# Reading a nanobody interface with an XRE family regulator

The target is an XRE family transcriptional regulator from Alphaproteobacteria, or possibly one domain of it: MRLTAIFARNLRLCRQESGLTQERLAEFAGLDRNFIGKLEREECSPTLETIEALSLALQINAERLIERPFLTPQK

The starting binder is a 116-residue nanobody: QVQLVESGGGLVQPRGSLRLSCAASGFTFSISYMSWYRQAPGKEREMVSTILVKNGYSNYSDSVKGRFTISRDNAKNTVYLHMNSLKPEDTAVYYCNAFTRGNDPWGQGTQVTVSS

In silico complex, binder last:
Amino acid sequence: MRLTAIFARNLRLCRQESGLTQERLAEFAGLDRNFIGKLEREECSPTLETIEALSLALQINAERLIERPFLTPQK
Amino acid sequence: QVQLVESGGGLVQPRGSLRLSCAASGFTFSISYMSWYRQAPGKEREMVSTILVKNGYSNYSDSVKGRFTISRDNAKNTVYLHMNSLKPEDTAVYYCNAFTRGNDPWGQGTQVTVSS
Repeated sequence: MRLTAIFARNLRLCRQESGLTQERLAEFAGLDRNFIGKLEREECSPTLETIEALSLALQINAERLIERPFLTPQK
Repeated sequence: QVQLVESGGGLVQPRGSLRLSCAASGFTFSISYMSWYRQAPGKEREMVSTILVKNGYSNYSDSVKGRFTISRDNAKNTVYLHMNSLKPEDTAVYYCNAFTRGNDPWGQGTQVTVSS
């Protein structure tokens, strides 16, 4: 699985676990309101600075956003 | 019982300064996302600044960067918005918001008026 697909899936899961909408996560991370949706749909690739901002806003380690899905088998 | 009480609004001259306070109770302040929003007459409510209480990570809208500073006092369960170099376009009702999973309360608002 491509790293951008891993990131998009992990971002969505972590955001949903925090109870945040895409818009509210963007506000807390200091990102454009539409950018979270683009990332979760794999329409763009995040910079390292974007990954850092999201990890701070989600209050998780940045590794969590790029680690392979633990409970989901690869095809 | 969740409660947010804003204070510190008022009338100020251009290039003046004001400090808003938001006192929080009834939820776990230490893990909250605390924010200031504002709404001018006839406009939509907009984000001004955010702070994650746990780590102090803060963000600002472009319109206030370099002029406003958000801070927290964990002992008082309070966030502040330090507003400097105020402009007439900063005139609005300022609202405090707190977010945790399952809670998204809003304060009643405090009026800030910058004379033209």

The site is mostly helical. Target L20, F28 and A57 offer nonpolar surface, target R24 and E27 offer charges, and target Q59 and several stretches of backbone offer hydrogen bonds. The nanobody meets them with all three CDRs and framework residue Y37. Numbering runs sequentially along each chain and follows no antibody scheme.

All structures and binding outcomes here come from computation, not measurement. Each round mutates the running best, and its mutations carry forward only if the prediction improves.

## The CDR2 edge and the CDR3 packing contact

Round 1 tries K54->E in CDR2, where the lysine only grazes target Q59. Under this mutation, the interface is predicted to become weaker. The glutamate grazes the same residue, so the contacts don't explain the loss, though the charge reversal may act over a longer range.

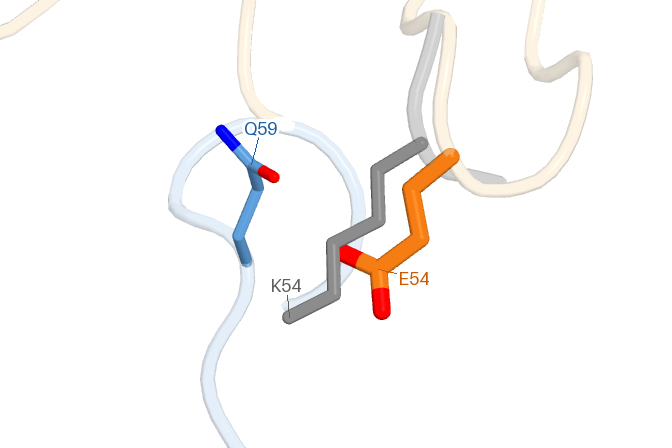
K54->E beside target Q59, with the old side chain in gray, the new one in orange and target residues in blue. Only one of the repeated predictions is pictured each time, with dashes for its possible hydrogen bonds; the discussion ignores those that don't recur across predictions.

Round 2 tries F99->M in CDR3, where the ring rests against target G19, L20 and F28. For this variant, modelled binding deteriorates. The methionine cannot be placed reliably. It is still hydrophobic, but a flexible chain may be a poor substitute for a flat, rigid ring.

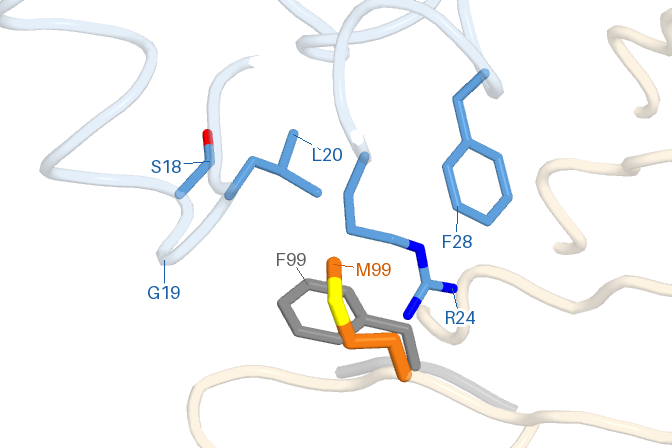
F99->M with target S18, G19, L20, R24 and F28.

Round 3 replaces the same ring, on the same three target residues, with F99->I. Here, predicted binding is lower. Isoleucine touches target L20, R24 and F28 but misses G19. Binder Y33 gains contact with target L20 and binder L52 with target F28, while binder R101 loses its hydrogen bond to the target E17 backbone. The branched side chain may seat CDR3 less well.

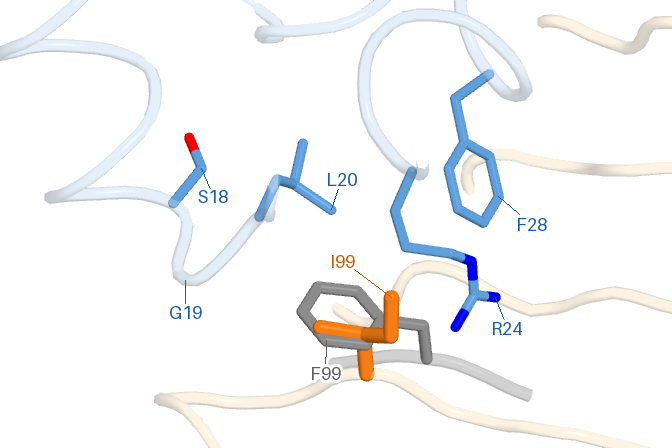
F99->I among target S18, G19, L20, R24 and F28.

Round 4 combines N55->G + F99->S. The asparagine only brushes target L56, while the phenylalanine covers target G19, L20 and F28. Once both are made, the modelled interaction is severely undermined, and no dependable arrangement emerges. Serine would give up most of the ring's packing and glycine could loosen CDR2, but their effects can't be separated.

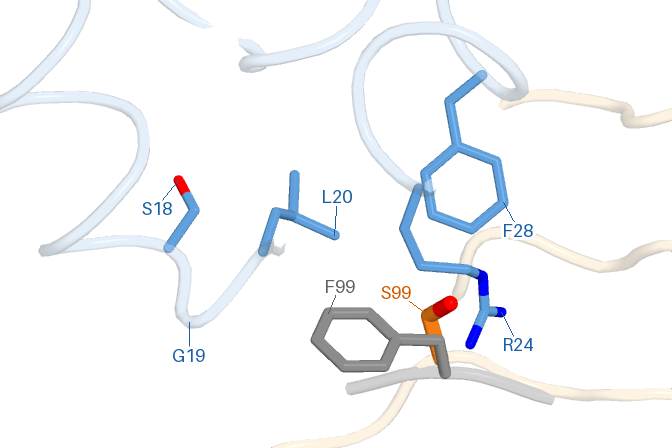
F99->S near target G19, L20 and F28, with the variant laid onto the earlier design's pose.

## The polar contacts of CDR3 and CDR2

Round 5 tries R101->Q, changing the arginine that hydrogen-bonds to the backbone of target E17. The mutation appears detrimental to predicted binding. Glutamine finds no lasting contact, and binder Y33 loses its hydrogen bond to target Q59. Glutamine can donate hydrogen bonds too, so what is missing is probably arginine's reach or charge.

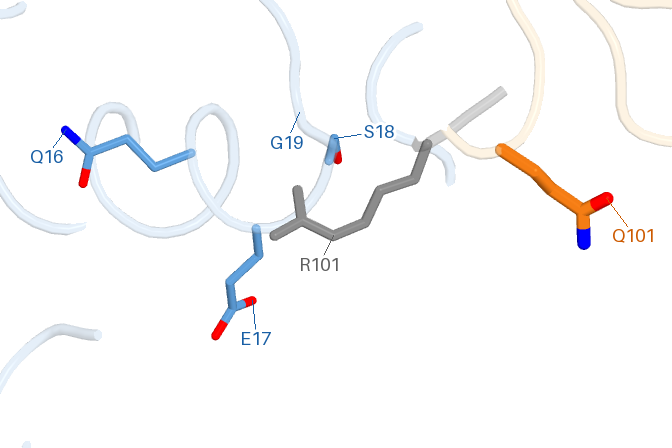
R101->Q beside target Q16, E17, S18 and G19.

Round 6 tries N59->F. This binder asparagine hydrogen-bonds to the backbone of target F28 and lies against target G30. Under the mutation, the interface is expected to become far weaker. There is no trustworthy pose to inspect, but a phenyl ring cannot make that bond and may be too bulky so close to the target's main chain.

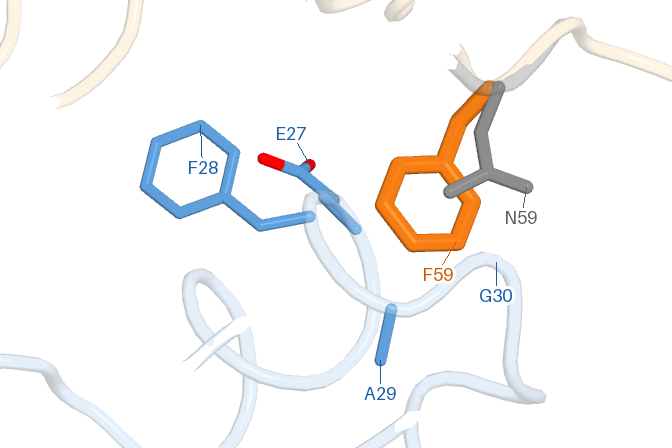
N59->F near target E27, F28, A29 and G30, with the variant overlaid on the earlier design's pose.

Round 7 tries D104->R at the aspartate that forms a salt bridge with target R24. For this variant, computed binding deteriorates sharply. The model settles on no clear geometry. The likely cause is electrostatic, since an attractive pair would become two positive charges facing each other.

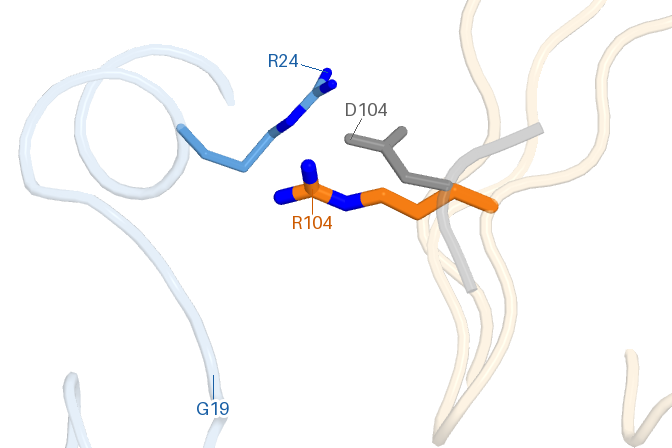
D104->R with target G19 and R24.

Round 8 combines N97->T + D104->N. Both original residues hold target R24, the asparagine by a hydrogen bond and the aspartate by its salt bridge. For this pair, predicted binding is much lower, and neither new side chain has a reliable position. The changes look mild, but one shortens a polar group's reach and the other removes a charge. Either or both could release the arginine.

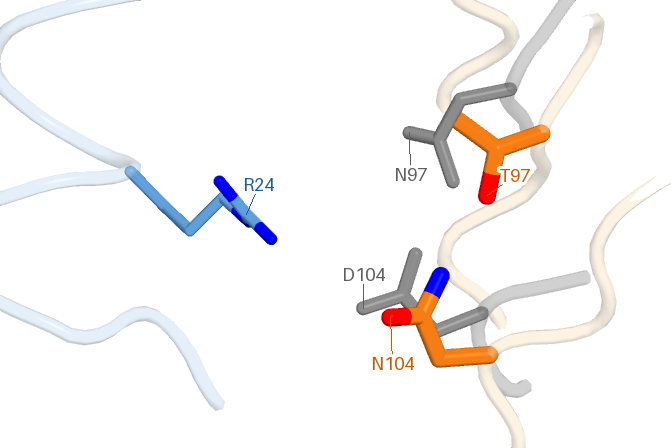
N97->T + D104->N around target R24.

Round 9 returns to the arginine on the target E17 backbone with R101->V. Once it is made, the predicted interaction is badly undermined, leaving the pose uncertain. Valine is short and has no side-chain donor. Together with the glutamine result, this suggests that the position needs a long hydrogen-bond donor.

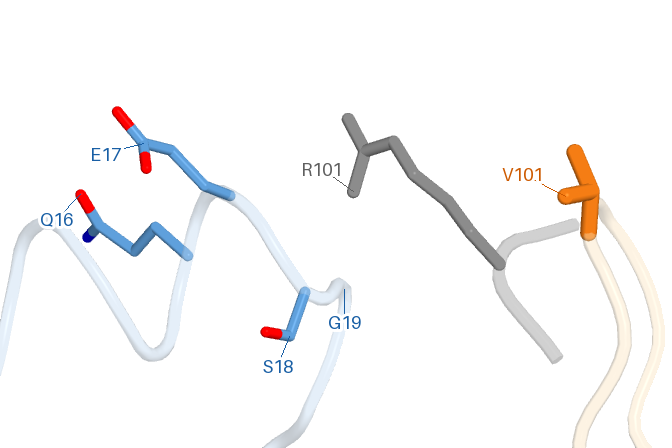
R101->V near target Q16, E17, S18 and G19, with the variant placed on the earlier design's pose.

Round 10 tries R101->H + D104->Y, changing the partners of both the target E17 backbone and target R24. The combination appears highly detrimental to modelled binding. No credible set of contacts results. Histidine lacks arginine's length and tyrosine lacks aspartate's charge, so both anchors may be lost, though the share of each is unknown.

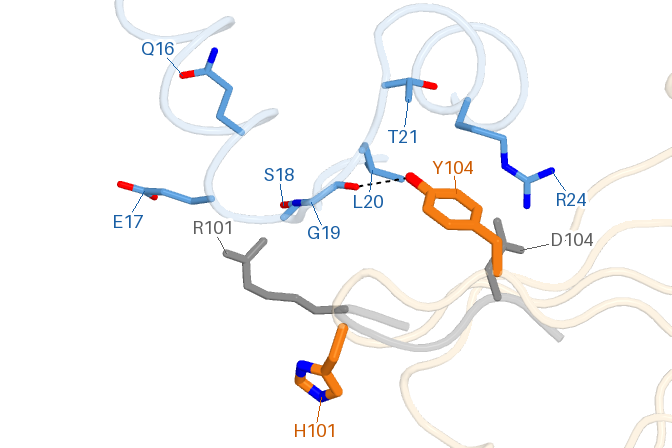
R101->H + D104->Y with the target stretch from Q16 to T21 and target R24.

## Packing across CDR3 and CDR2

Round 11 tries F99->D at the ring covering target G19, L20 and F28. Under this mutation, the interface is predicted to become much weaker. The aspartate has no well-defined placement. A small charged group would probably pay heavily for shedding water beside leucine and phenylalanine, and nearby target R24 evidently doesn't compensate.

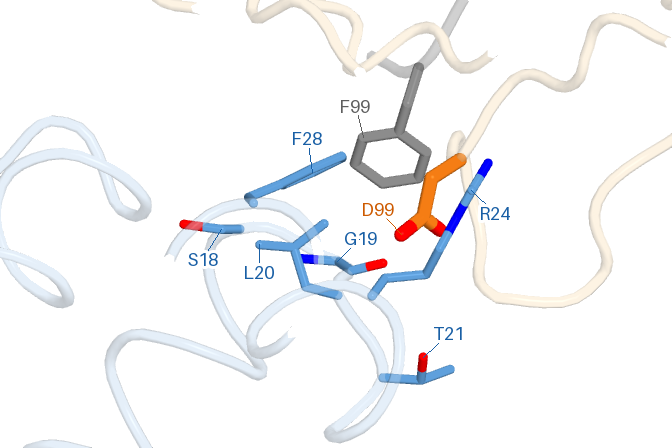
F99->D among target S18, G19, L20, T21, R24 and F28.

Round 12 tries Y57->L. The binder tyrosine lies against target L56 and A57 and hydrogen-bonds to the backbone of target A29. For the leucine variant, binding is expected to deteriorate. Its contacts are unresolved, but leucine could plausibly do only part of tyrosine's job, supplying nonpolar surface without the hydroxyl.

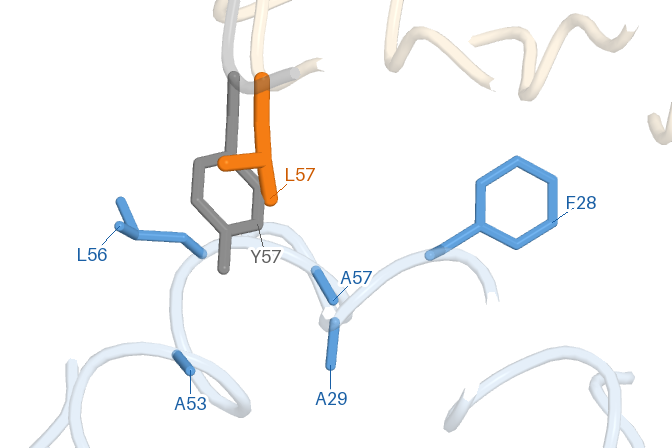
Y57->L with target F28, A29, A53, L56 and A57.

Round 13 combines K54->L + F99->L, replacing the lysine that skims target Q59 and the ring on target G19, L20 and F28. For this pair, computed binding is lower. Binder L54 still only skims target Q59, and binder L99 keeps just target L20. Elsewhere, binder Y33, Y37 and L52 gain contacts with target L20, R24 and F28, respectively. Reduced coverage at position 99 would fit the earlier rounds, but losing the lysine may also matter.

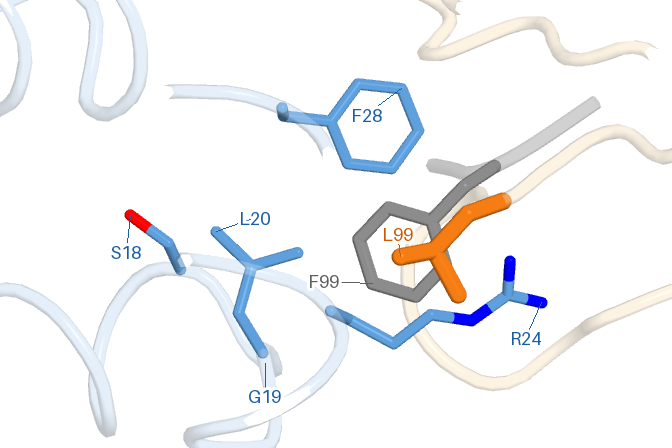
F99->L beside target S18, G19, L20, R24 and F28.

Round 14 tries K54->F + R101->L. The lysine has its glancing contact with target Q59, and the arginine bonds to the target E17 backbone. Once these are made, the modelled interaction is greatly undermined, with no convincing pose. Leucine cannot replace the arginine's hydrogen bond, which echoes the other mutations at 101, although the new phenylalanine may contribute.

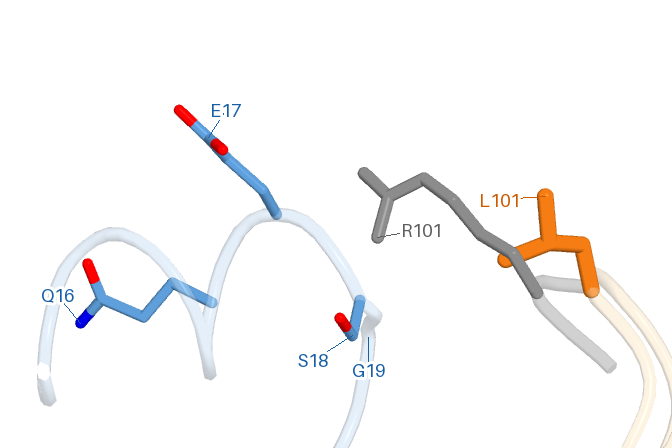
R101->L next to target Q16, E17, S18 and G19.

## The surface around target L20, F28 and Q59

Round 15 tries L52->I, still on the starting design. This CDR2 leucine sits against target A57 and Q59. The mutation appears beneficial to predicted binding, and the variant becomes the running best.

Isoleucine keeps both contacts and adds target F28. Hydrogen bonds appear from binder Y37 to target R24 and from binder N55 to the target L56 backbone. Some packing is lost, between binder Y37 and target E27, binder Y57 and target A57, and binder F99 and target F28. Moving the side chain's branch point seems to let the whole interface settle differently.

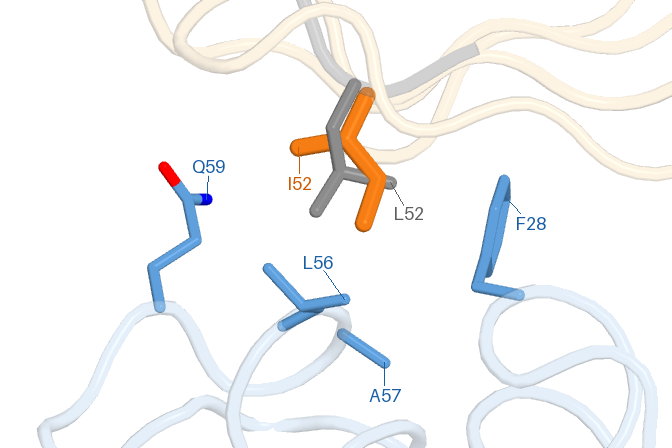
L52->I with target F28, L56, A57 and Q59.

Round 16 adds Y33->H in CDR1. The tyrosine touches target L20, F28 and A57, and hydrogen-bonds to target Q59 and the target A57 backbone. Under this mutation, the predicted interface becomes neither clearly stronger nor weaker, so tyrosine stays.

Histidine keeps the backbone bond and the contact with target F28. It gives up packing with target L20 and A57, and touches target Q59 without bonding to it. Binder F99 regains target F28, so the gains and losses may roughly cancel.

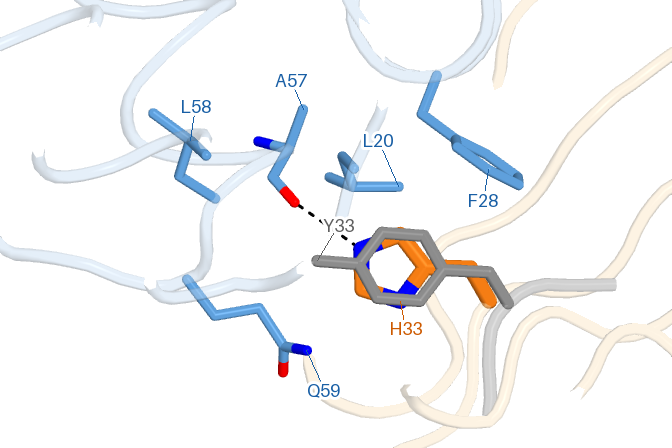
Y33->H among target L20, F28, A57, L58 and Q59.

Round 17 combines S32->K + F99->H. The serine has no consistent target contact, and the phenylalanine now rests on target G19 and L20. For this variant, modelled binding deteriorates severely. Neither new residue can be located with confidence, so contacts offer no explanation, and neither mutation can be blamed alone.

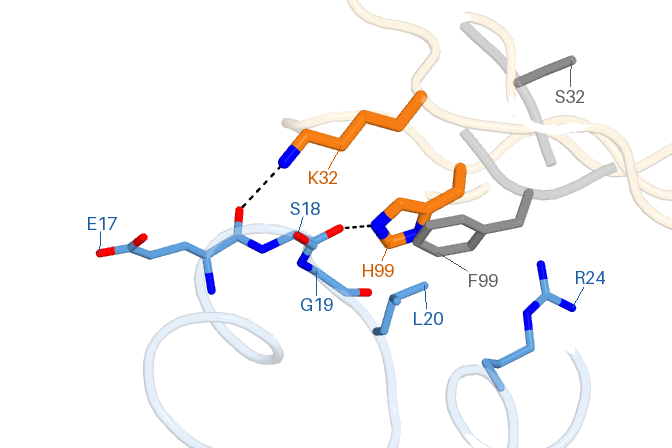
S32->K + F99->H with target E17, S18, G19, L20 and R24.

Round 18 tries I52->A, shortening the side chain that touches target F28, A57 and Q59. For this mutation, predicted binding is higher, and alanine replaces isoleucine in the running best.

Alanine touches only target Q59, but that glutamine now makes backbone hydrogen bonds with binder S32 and K54. Binder Y33 trades its hydrogen bond to the same glutamine for packing. The smaller side chain probably makes room for target Q59 to nestle between CDR1 and CDR2. Since isoleucine also beats leucine at equal size, shape seems to matter as well as volume.

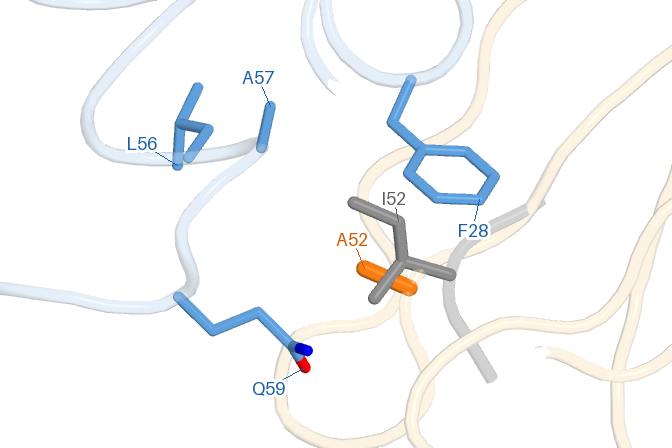
I52->A beside target F28, L56, A57 and Q59.

Round 19 tries Y33->H + F99->H. In the running best, the tyrosine touches target L20, F28, A57 and Q59 and bonds to the A57 backbone, while the phenylalanine covers target G19, L20 and F28. Once both are made, the predicted interaction is strengthened, and the pair is kept.

Binder H33 retains target F28 and the backbone bond. Binder H99 preserves all of the phenylalanine's packing and adds a hydrogen bond to the target S18 backbone, while binder N55 gains a backbone hydrogen bond with target Q59. Histidine may suit position 99 because it is both flat and able to hydrogen-bond. Still, neither mutation is tested alone alongside A52, so the credit belongs to the pair. The contrast with round 17 could reflect K32 in that variant or the different residues at binder positions 33 and 52.

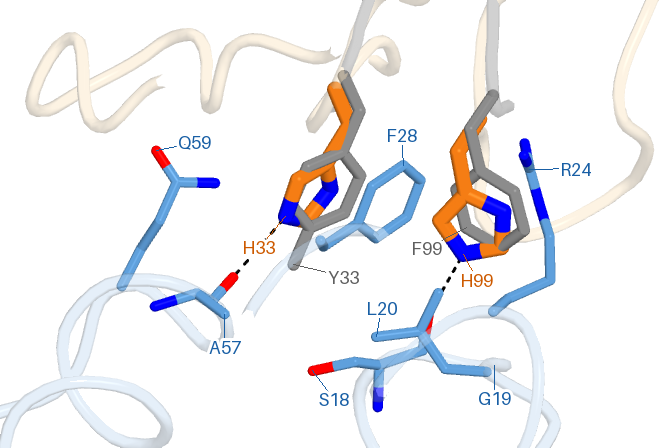
Y33->H + F99->H with target S18, G19, L20, R24, F28, A57 and Q59.

## What this target wants from a binder

The overall best carries Y33->H + L52->A + F99->H. It has a confidently modelled interface and is predicted to bind far better than the start.

Its sequence is: QVQLVESGGGLVQPRGSLRLSCAASGFTFSISHMSWYRQAPGKEREMVSTIAVKNGYSNYSDSVKGRFTISRDNAKNTVYLHMNSLKPEDTAVYYCNAHTRGNDPWGQGTQVTVSS

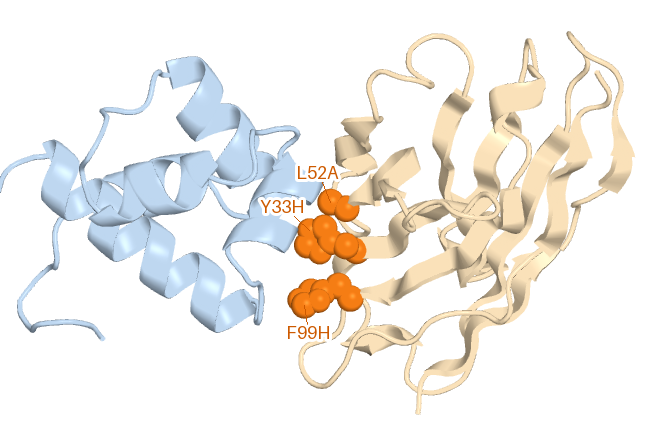
The whole final complex, with the target in pale blue, the binder in pale orange and the side chains that differ from the start as orange spheres.

In CDR3, the predictions favor a flat ring at position 99 over target G19, L20 and F28, with histidine doing best when accompanied by binder H33 and A52. They also favor keeping the polar anchors on either side. Binder R101 reaches the target E17 backbone, and the negative charge of binder D104 meets target R24, supported by binder N97 and Y37.

In CDR1 and CDR2, they favor a ring at 33 that can bond to the target A57 backbone, and a small residue at 52 that seems to leave room for backbone hydrogen bonds around target Q59. Binder Y57 and N59 are best kept for their combination of packing and bonds to the target's main chain.

The predictions argue against non-aromatic residues at 99, shorter side chains at 101, loss or reversal of the charge at 104, leucine at 57, a bulky ring at 59 and an acid at 54. Overall, they favor rings on the target's nonpolar patch, surrounded by polar groups that reach its backbone and R24.